# Minibinder design against an Emticicia LytTR family regulator

The target is a LytTR family transcriptional regulator from Emticicia, possibly a single domain of it.

Target sequence: MTTPLPNPVIFLNKRTMVYANEITLVEADVNYIKIHFEEKAPLMIAVTLKKIESLFEEHGFLRIHKKFLINLSYANSALLKNETINFPGNVSIKVSRRKRSTLRKNLKKQK

Starting binder: MSEEKRKEIEKDIEEAIKLMKSYVKEYEKALKKKGLSSSSIKSYKSYIYSEMKKAFIDRLKPDLNEEEFEYFIELLNSL

Modelled complex:
Amino acid sequence: MTTPLPNPVIFLNKRTMVYANEITLVEADVNYIKIHFEEKAPLMIAVTLKKIESLFEEHGFLRIHKKFLINLSYANSALLKNETINFPGNVSIKVSRRKRSTLRKNLKKQK
Amino acid sequence: MSEEKRKEIEKDIEEAIKLMKSYVKEYEKALKKKGLSSSSIKSYKSYIYSEMKKAFIDRLKPDLNEEEFEYFIELLNSL
């Protein structure tokens, strides 16, 4: 029997807890972040990406753009096409040459 | 540290504990559904509660000065 492992949690603020492994990416929107999930509707929270970025990075997220943190568990090199990485929900992120190199390096380390 | 800040810290801890206990209760239901033993369930509950406290500390630390953080930690660990 496979033991269910606990999902790591992140407090977005004092009242909102999310499961890190359910999140595909985090998108900045001025003074809000939009949390994208694999299996449910996005969540908007009044907190800045800068305030919570390091918490997410501790859980396998990588900042590849001013507006985006992506979860490396949901990324692979096949999603990176022509300078752009594409996520479900019509989210396309243009990734600079340096960030593409960083992204590929980090994807290899996950394996 | 102002009296207002002290009461704010106390309320934040009280509300976070409620949230964490609710999460542990749902996690316990999932473990029972998987058929784990009582001792295994107790161990996982203790582990996840500890991890949630750490996550809460990590989130609040930047919002508190040194004196406020020391009070926060002492109070959180007393509960």

All structures and outcomes here are computed, not measured, and real binding may differ.

## K to R at position 21

Binder K21, in the first helix, has no steady contact with the target. With R in its place, the variant is predicted to underperform the starting design, which remains the current lead. The model cannot place the variant confidently on the target, and the contacts do not explain why so conservative a mutation matters.

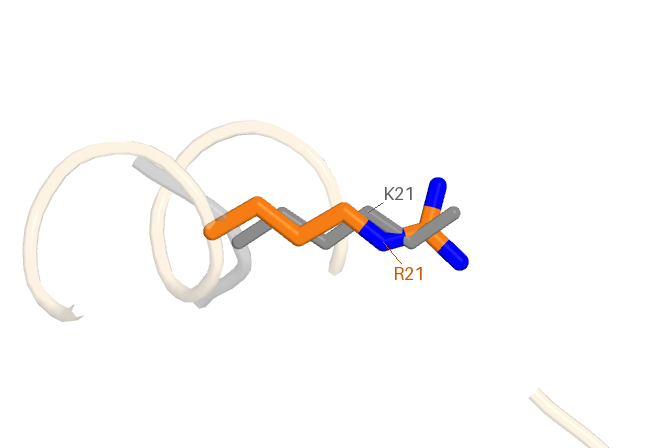
K to R at binder position 21, with the old side chain gray and the new one orange; target residues, blue in these close-ups, are too distant to appear. These views use one predicted model apiece and draw its polar contacts as dashes; the text goes by what most predictions agree on, which may be fewer bonds.

## M to Q at position 52

Binder M52, in the second helix, packs against target V9 and M17. Relative to the current lead, Q makes the predicted interaction weaker and is dropped. No reliable pose emerges. A polar amide may be poor cover for this nonpolar patch while position 52 is responsible for V9.

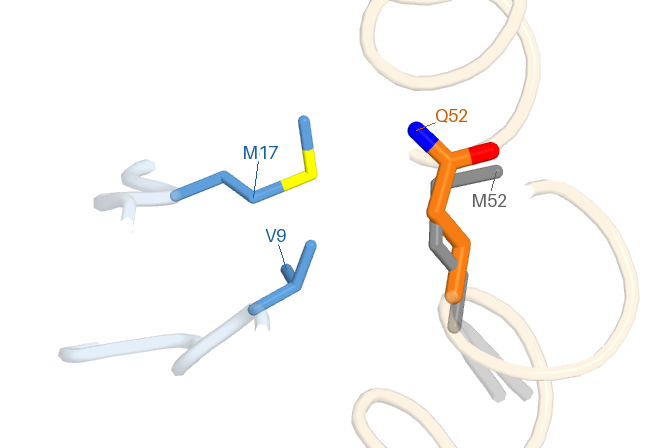
M to Q at binder position 52, with target V9 and M17.

## D to Y at position 58

Binder D58, in the second helix, sits near target E58, another negative charge. The change to Y seems to hurt the modelled binding badly and is not kept. The binding mode becomes uncertain, so removing an apparent repulsion is not enough; the bulky ring may fit poorly here.

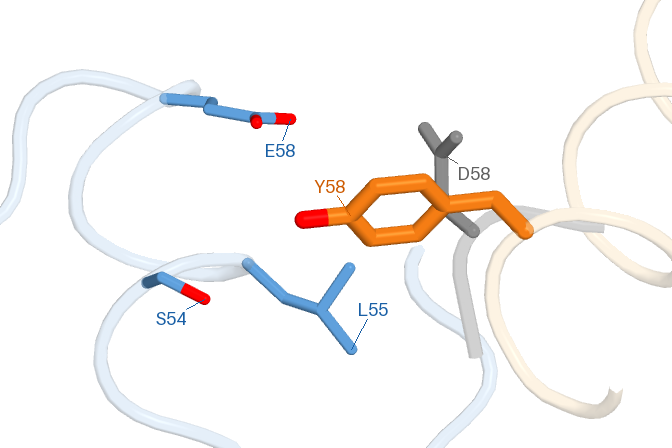
D to Y at binder position 58, with target S54, L55 and E58.

## F to V at position 56

Binder F56, in the second helix, rests against target F11. With V in place, the binder is predicted to fall far behind the current lead, and F stays. The variant has no dependable pose. Valine probably cannot reach F11 as the ring does, and it is also less suited to a helix.

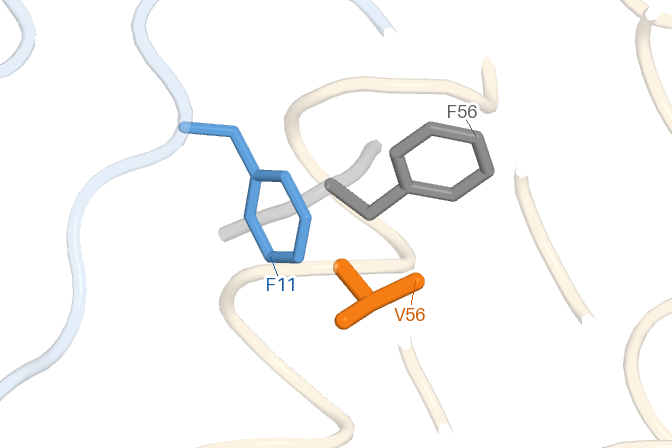
F to V at binder position 56, with target F11.

## D to S at position 63

Binder D63, at the end of the second helix, forms a salt bridge with target K51. S makes the predicted interaction much weaker and is set aside. The model loses confidence in the complex, plausibly because a short, neutral side chain cannot replace the charge pairing.

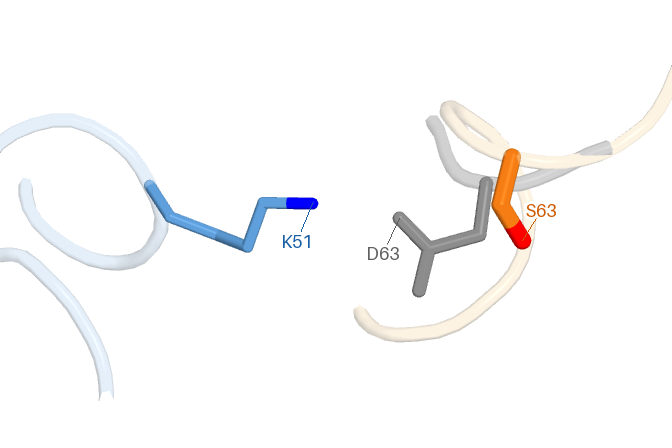
D to S at binder position 63, laid onto the earlier design's pose, with target K51.

## L to K at position 31

Binder L31, late in the first helix, touches no target residue consistently. The change to K appears very damaging in the prediction, so L stays. No trustworthy pose results. Lost contacts do not explain this, though leucine may support the binder's own fold.

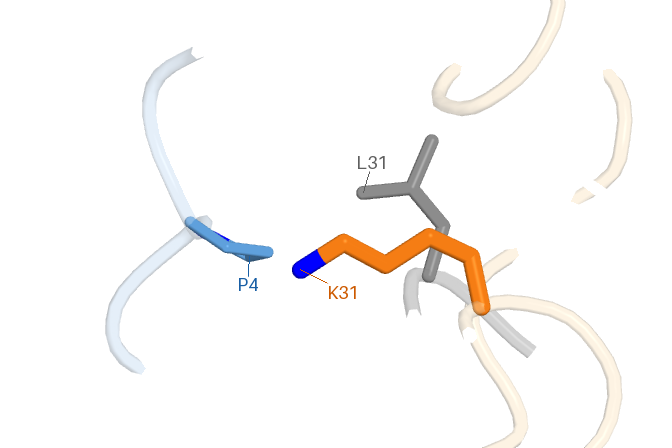
L to K at binder position 31, laid onto the earlier design's pose, with target P4.

## R to F at position 59

Binder R59, in the second helix, packs against target F11, L12, K51 and L55 and hydrogen bonds to the L12 backbone. It also puts a positive charge near K51. With F in place, the variant is predicted to outperform the current lead and replaces it.

The ring contacts target F11, N13, K14 and L55. The hydrogen bond goes, and binder L60 loses its contact with target K14. An aromatic group beside F11 and L55, together with relief from the charge repulsion, probably outweighs those losses.

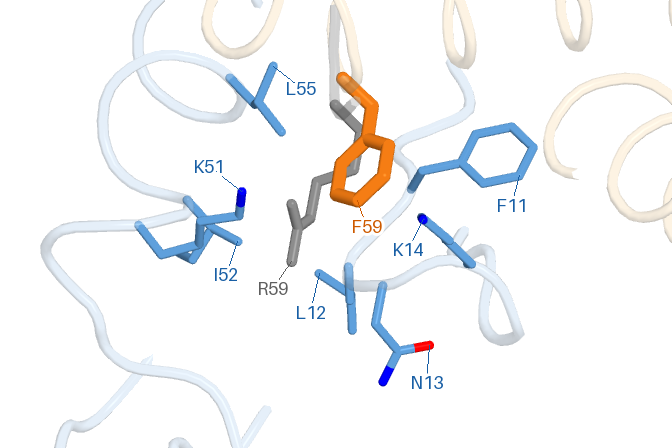
R to F at binder position 59, with target F11, L12, N13, K14, K51, I52 and L55.

## D to R at position 63

In the current lead, now carrying F59, binder D63 still pairs with target K51. R makes the predicted interaction far weaker and is discarded. The model finds no convincing arrangement. Reversing the charge likely turns attraction into repulsion, which agrees with the serine variant in suggesting a need for an acid.

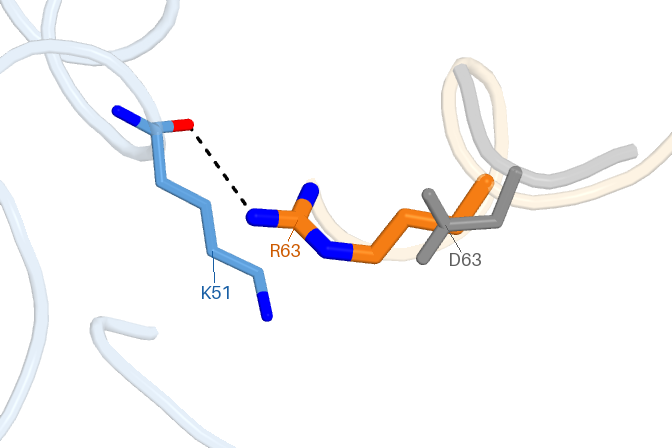
D to R at binder position 63, with target K51.

## Y to F at position 23

Binder Y23, in the first helix, packs against target M17 and Y19 and hydrogen bonds to the M17 backbone. The change to F seems to do little to predicted binding, and the current lead keeps Y. F23 retains the packing without the hydrogen bond, while binder I48 loses its packing on target P6. The ring appears to matter more than the hydroxyl.

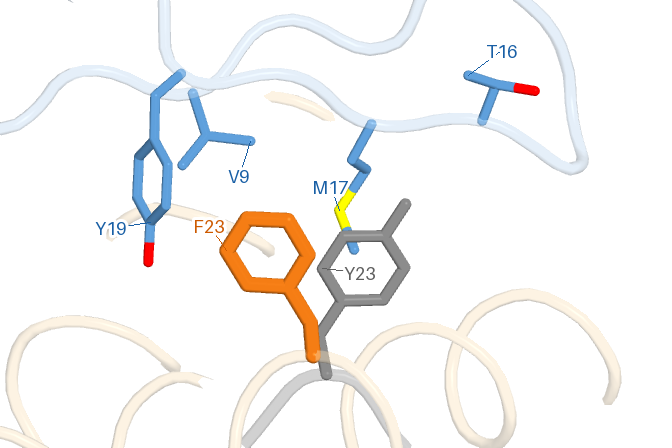
Y to F at binder position 23, with target V9, T16, M17 and Y19.

## M to I at position 52

In the current lead, binder M52 packs only against target M17. With I in place, the variant roughly matches the lead in the prediction and is not adopted. I52 contacts target F11 instead, and binder Y27 gains a hydrogen bond to the backbone of target P4. Trading one nonpolar contact for another seems an even exchange.

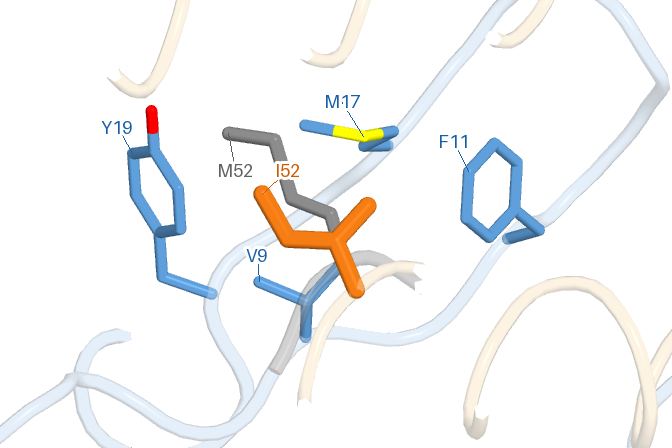
M to I at binder position 52, with target V9, F11, M17 and Y19.

## D to L at position 12

Binder D12, in the first helix, lies against target K14 and forms a salt bridge with it. L makes the computed interaction much weaker, so D stays. The variant cannot be placed with confidence. Leucine could pack along the lysine but cannot pair with its charge, which is probably what counts.

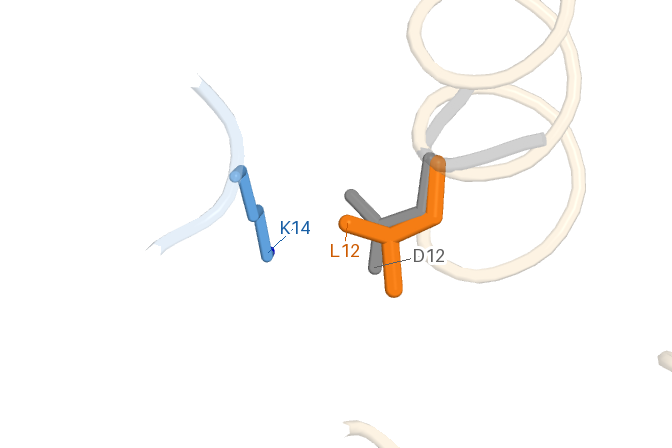
D to L at binder position 12, laid onto the earlier design's pose, with target K14.

## D to R at position 12

This mutation puts a positive charge where binder D12 pairs with target K14. It seems to hurt predicted binding severely and is also dropped. Again there is no reliable pose. Arginine is polar, so the two substitutions together point to a need for negative charge rather than polarity alone.

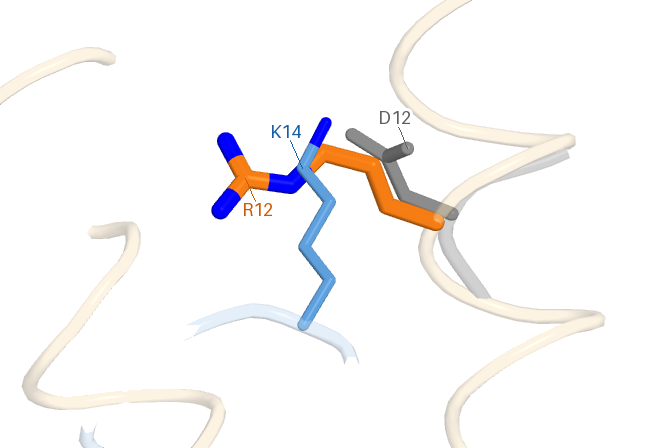
D to R at binder position 12, laid onto the earlier design's pose, with target K14.

## P to L at position 62

Binder P62, near the end of the second helix, makes no lasting contact with the target. With L in place, the variant is predicted to outperform the current lead and takes over, carrying F59 and L62.

L62 packs against target L55, which likely extends the nonpolar contact around binder F59; removing proline may also ease the helix. Target R15 gains a salt bridge with binder D12 and packing from binder E15, but loses binder L19. Binder K5 now lies near the like charge of target K14.

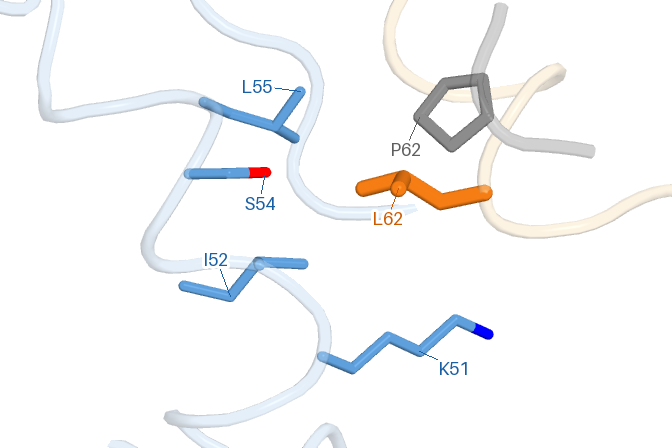
P to L at binder position 62, with target K51, I52, S54 and L55.

## D to E at position 63

Binder D63 now forms salt bridges with target K14 and K51. E makes the predicted interaction neither stronger nor weaker, and D is retained.

E63 pairs with K51 only. Binder M20 gains contact with target M17 and binder K5 moves away from target K14, while binder L19 and F59 lose target F11 and L55, respectively. Given the serine and arginine variants, keeping the charge seems more important than side-chain length.

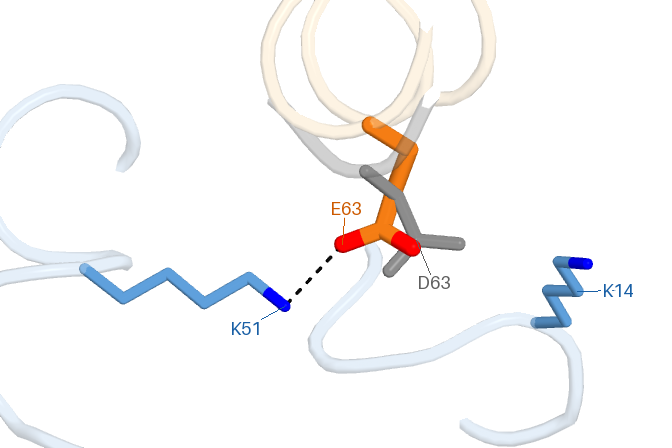
D to E at binder position 63, with target K14 and K51.

## I to F at position 48

Binder I48, in the second helix, only grazes target P6 and N7. The change to F seems to help the modelled binding, and this variant becomes the current lead.

F48 packs against target P6, V9 and Y19, probably filling space that isoleucine leaves open. New contacts also form between binder M20 and target F11, binder Y47 and target L5, and binder F59 and target I52. Binder M52 gives up target V9, and binder E8 loses its salt bridge with target K14.

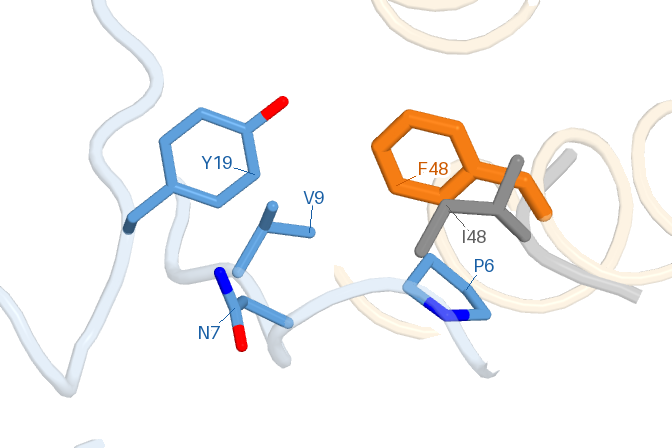
I to F at binder position 48, with target P6, N7, V9 and Y19.

## F to L at position 48

Binder F48 spans target P6, V9 and Y19. With L in place, the variant is predicted to underperform the current lead, so F stays. L48 reaches only P6. Binder M52 regains target V9 and binder E8 regains its salt bridge with target K14, but these apparently do not make up for the ring.

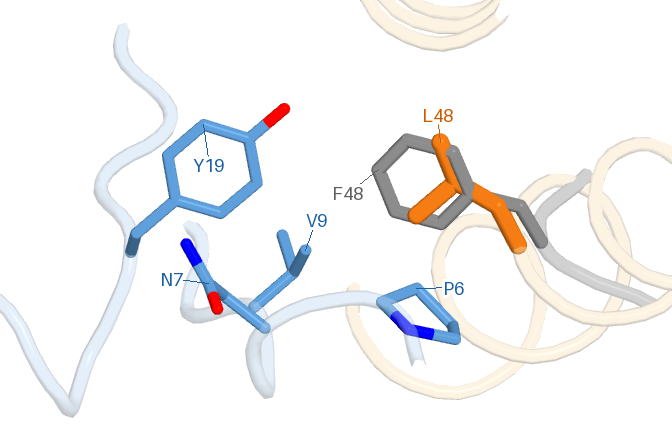
F to L at binder position 48, with target P6, N7, V9 and Y19.

## E to D at position 15

Binder E15, in the first helix, lies against target R15. D leaves the predicted interaction about as strong, and the current lead keeps E. The shorter acid forms a salt bridge with R15 in place of the packing, suggesting that either acid suits this basic neighbor.

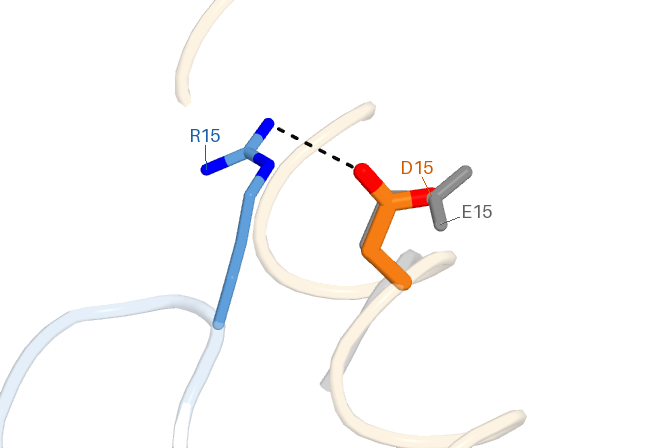
E to D at binder position 15, with target R15.

## M to Q at position 52, alongside F48

Binder M52 contacts target M17 in the current lead, which carries F48, F59 and L62. Here the change to Q seems to do nothing much to predicted binding and is not carried forward. Q52 keeps the M17 contact.

The same mutation is unfavorable in the starting design, where M52 also covers target V9. Binder F48 now covers V9, which may explain the tolerance, although the two backgrounds differ at other positions too.

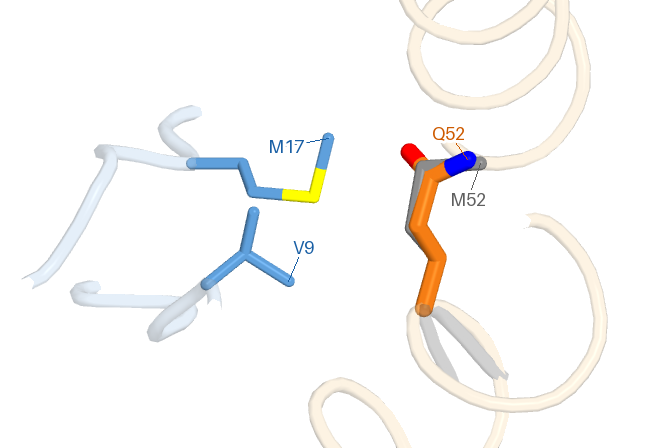
M to Q at binder position 52, with target V9 and M17.

## F to V at position 48

This mutation puts a small, branched side chain where binder F48 meets target P6, V9 and Y19. The variant is predicted to trail the current lead by a wide margin and is dropped.

V48 contacts only P6. Binder Y23 trades its hydrogen bond to the target M17 backbone for one to target Y19, and binder F59 loses target I52. Binder L19 and Y44 pick up target R15 and T3, respectively. Isoleucine, leucine and valine all trail phenylalanine, suggesting that this site needs reach as well as hydrophobicity.

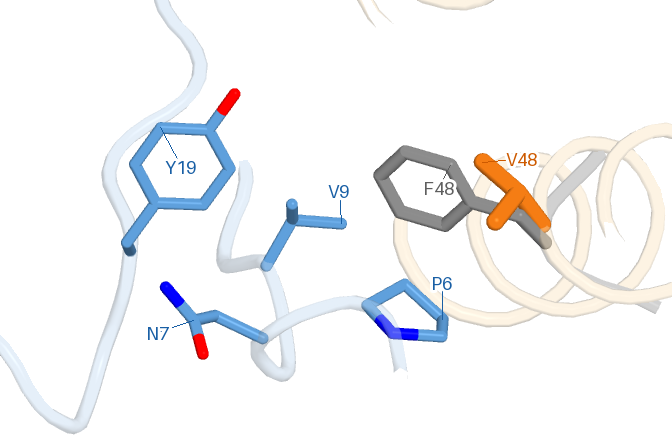
F to V at binder position 48, with target P6, N7, V9 and Y19.

## The final design

The best design combines R to F at position 59, P to L at position 62 and I to F at position 48. It is predicted to bind far better than the starting design, with a confidently modelled interface.

Final binder: MSEEKRKEIEKDIEEAIKLMKSYVKEYEKALKKKGLSSSSIKSYKSYFYSEMKKAFIDFLKLDLNEEEFEYFIELLNSL

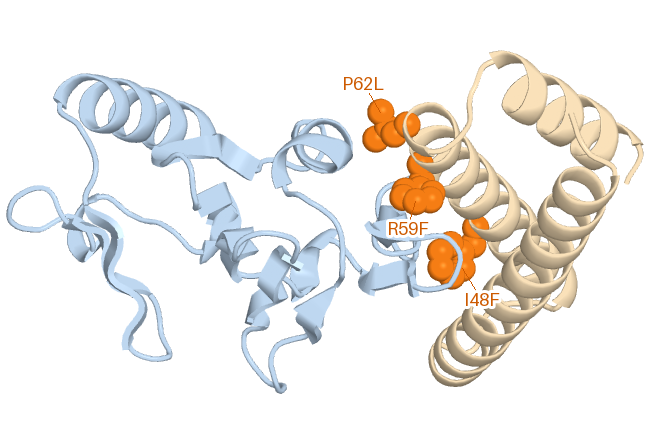
The final complex, with the target pale blue, the binder pale orange and the side chains that differ from the start as orange spheres.

## What the target wants from a binder

The predictions favor broad nonpolar coverage of the target's strands and neighboring helix. That means F at binder position 48 over target P6, V9 and Y19, F at 56 against target F11, F at 59 between target F11 and L55, and L at 62 on target L55. Either Y or F serves at binder position 23, against target M17 and Y19. Position 52 is more permissive, accepting I or Q in backgrounds where M52 touches only target M17.

They also favor acids facing the target's basic residues: D at binder position 12 for target K14 and R15, D or E at 63 for target K51, and either acid at 15 for target R15.

The mutations to avoid, by these predictions, are those that neutralize or reverse the charge at binder positions 12 and 63, or shrink the rings at 48 and 56. Binder K21, L31 and D58 are also worth keeping, since the one replacement tried at each is unfavorable for reasons the contacts leave unclear.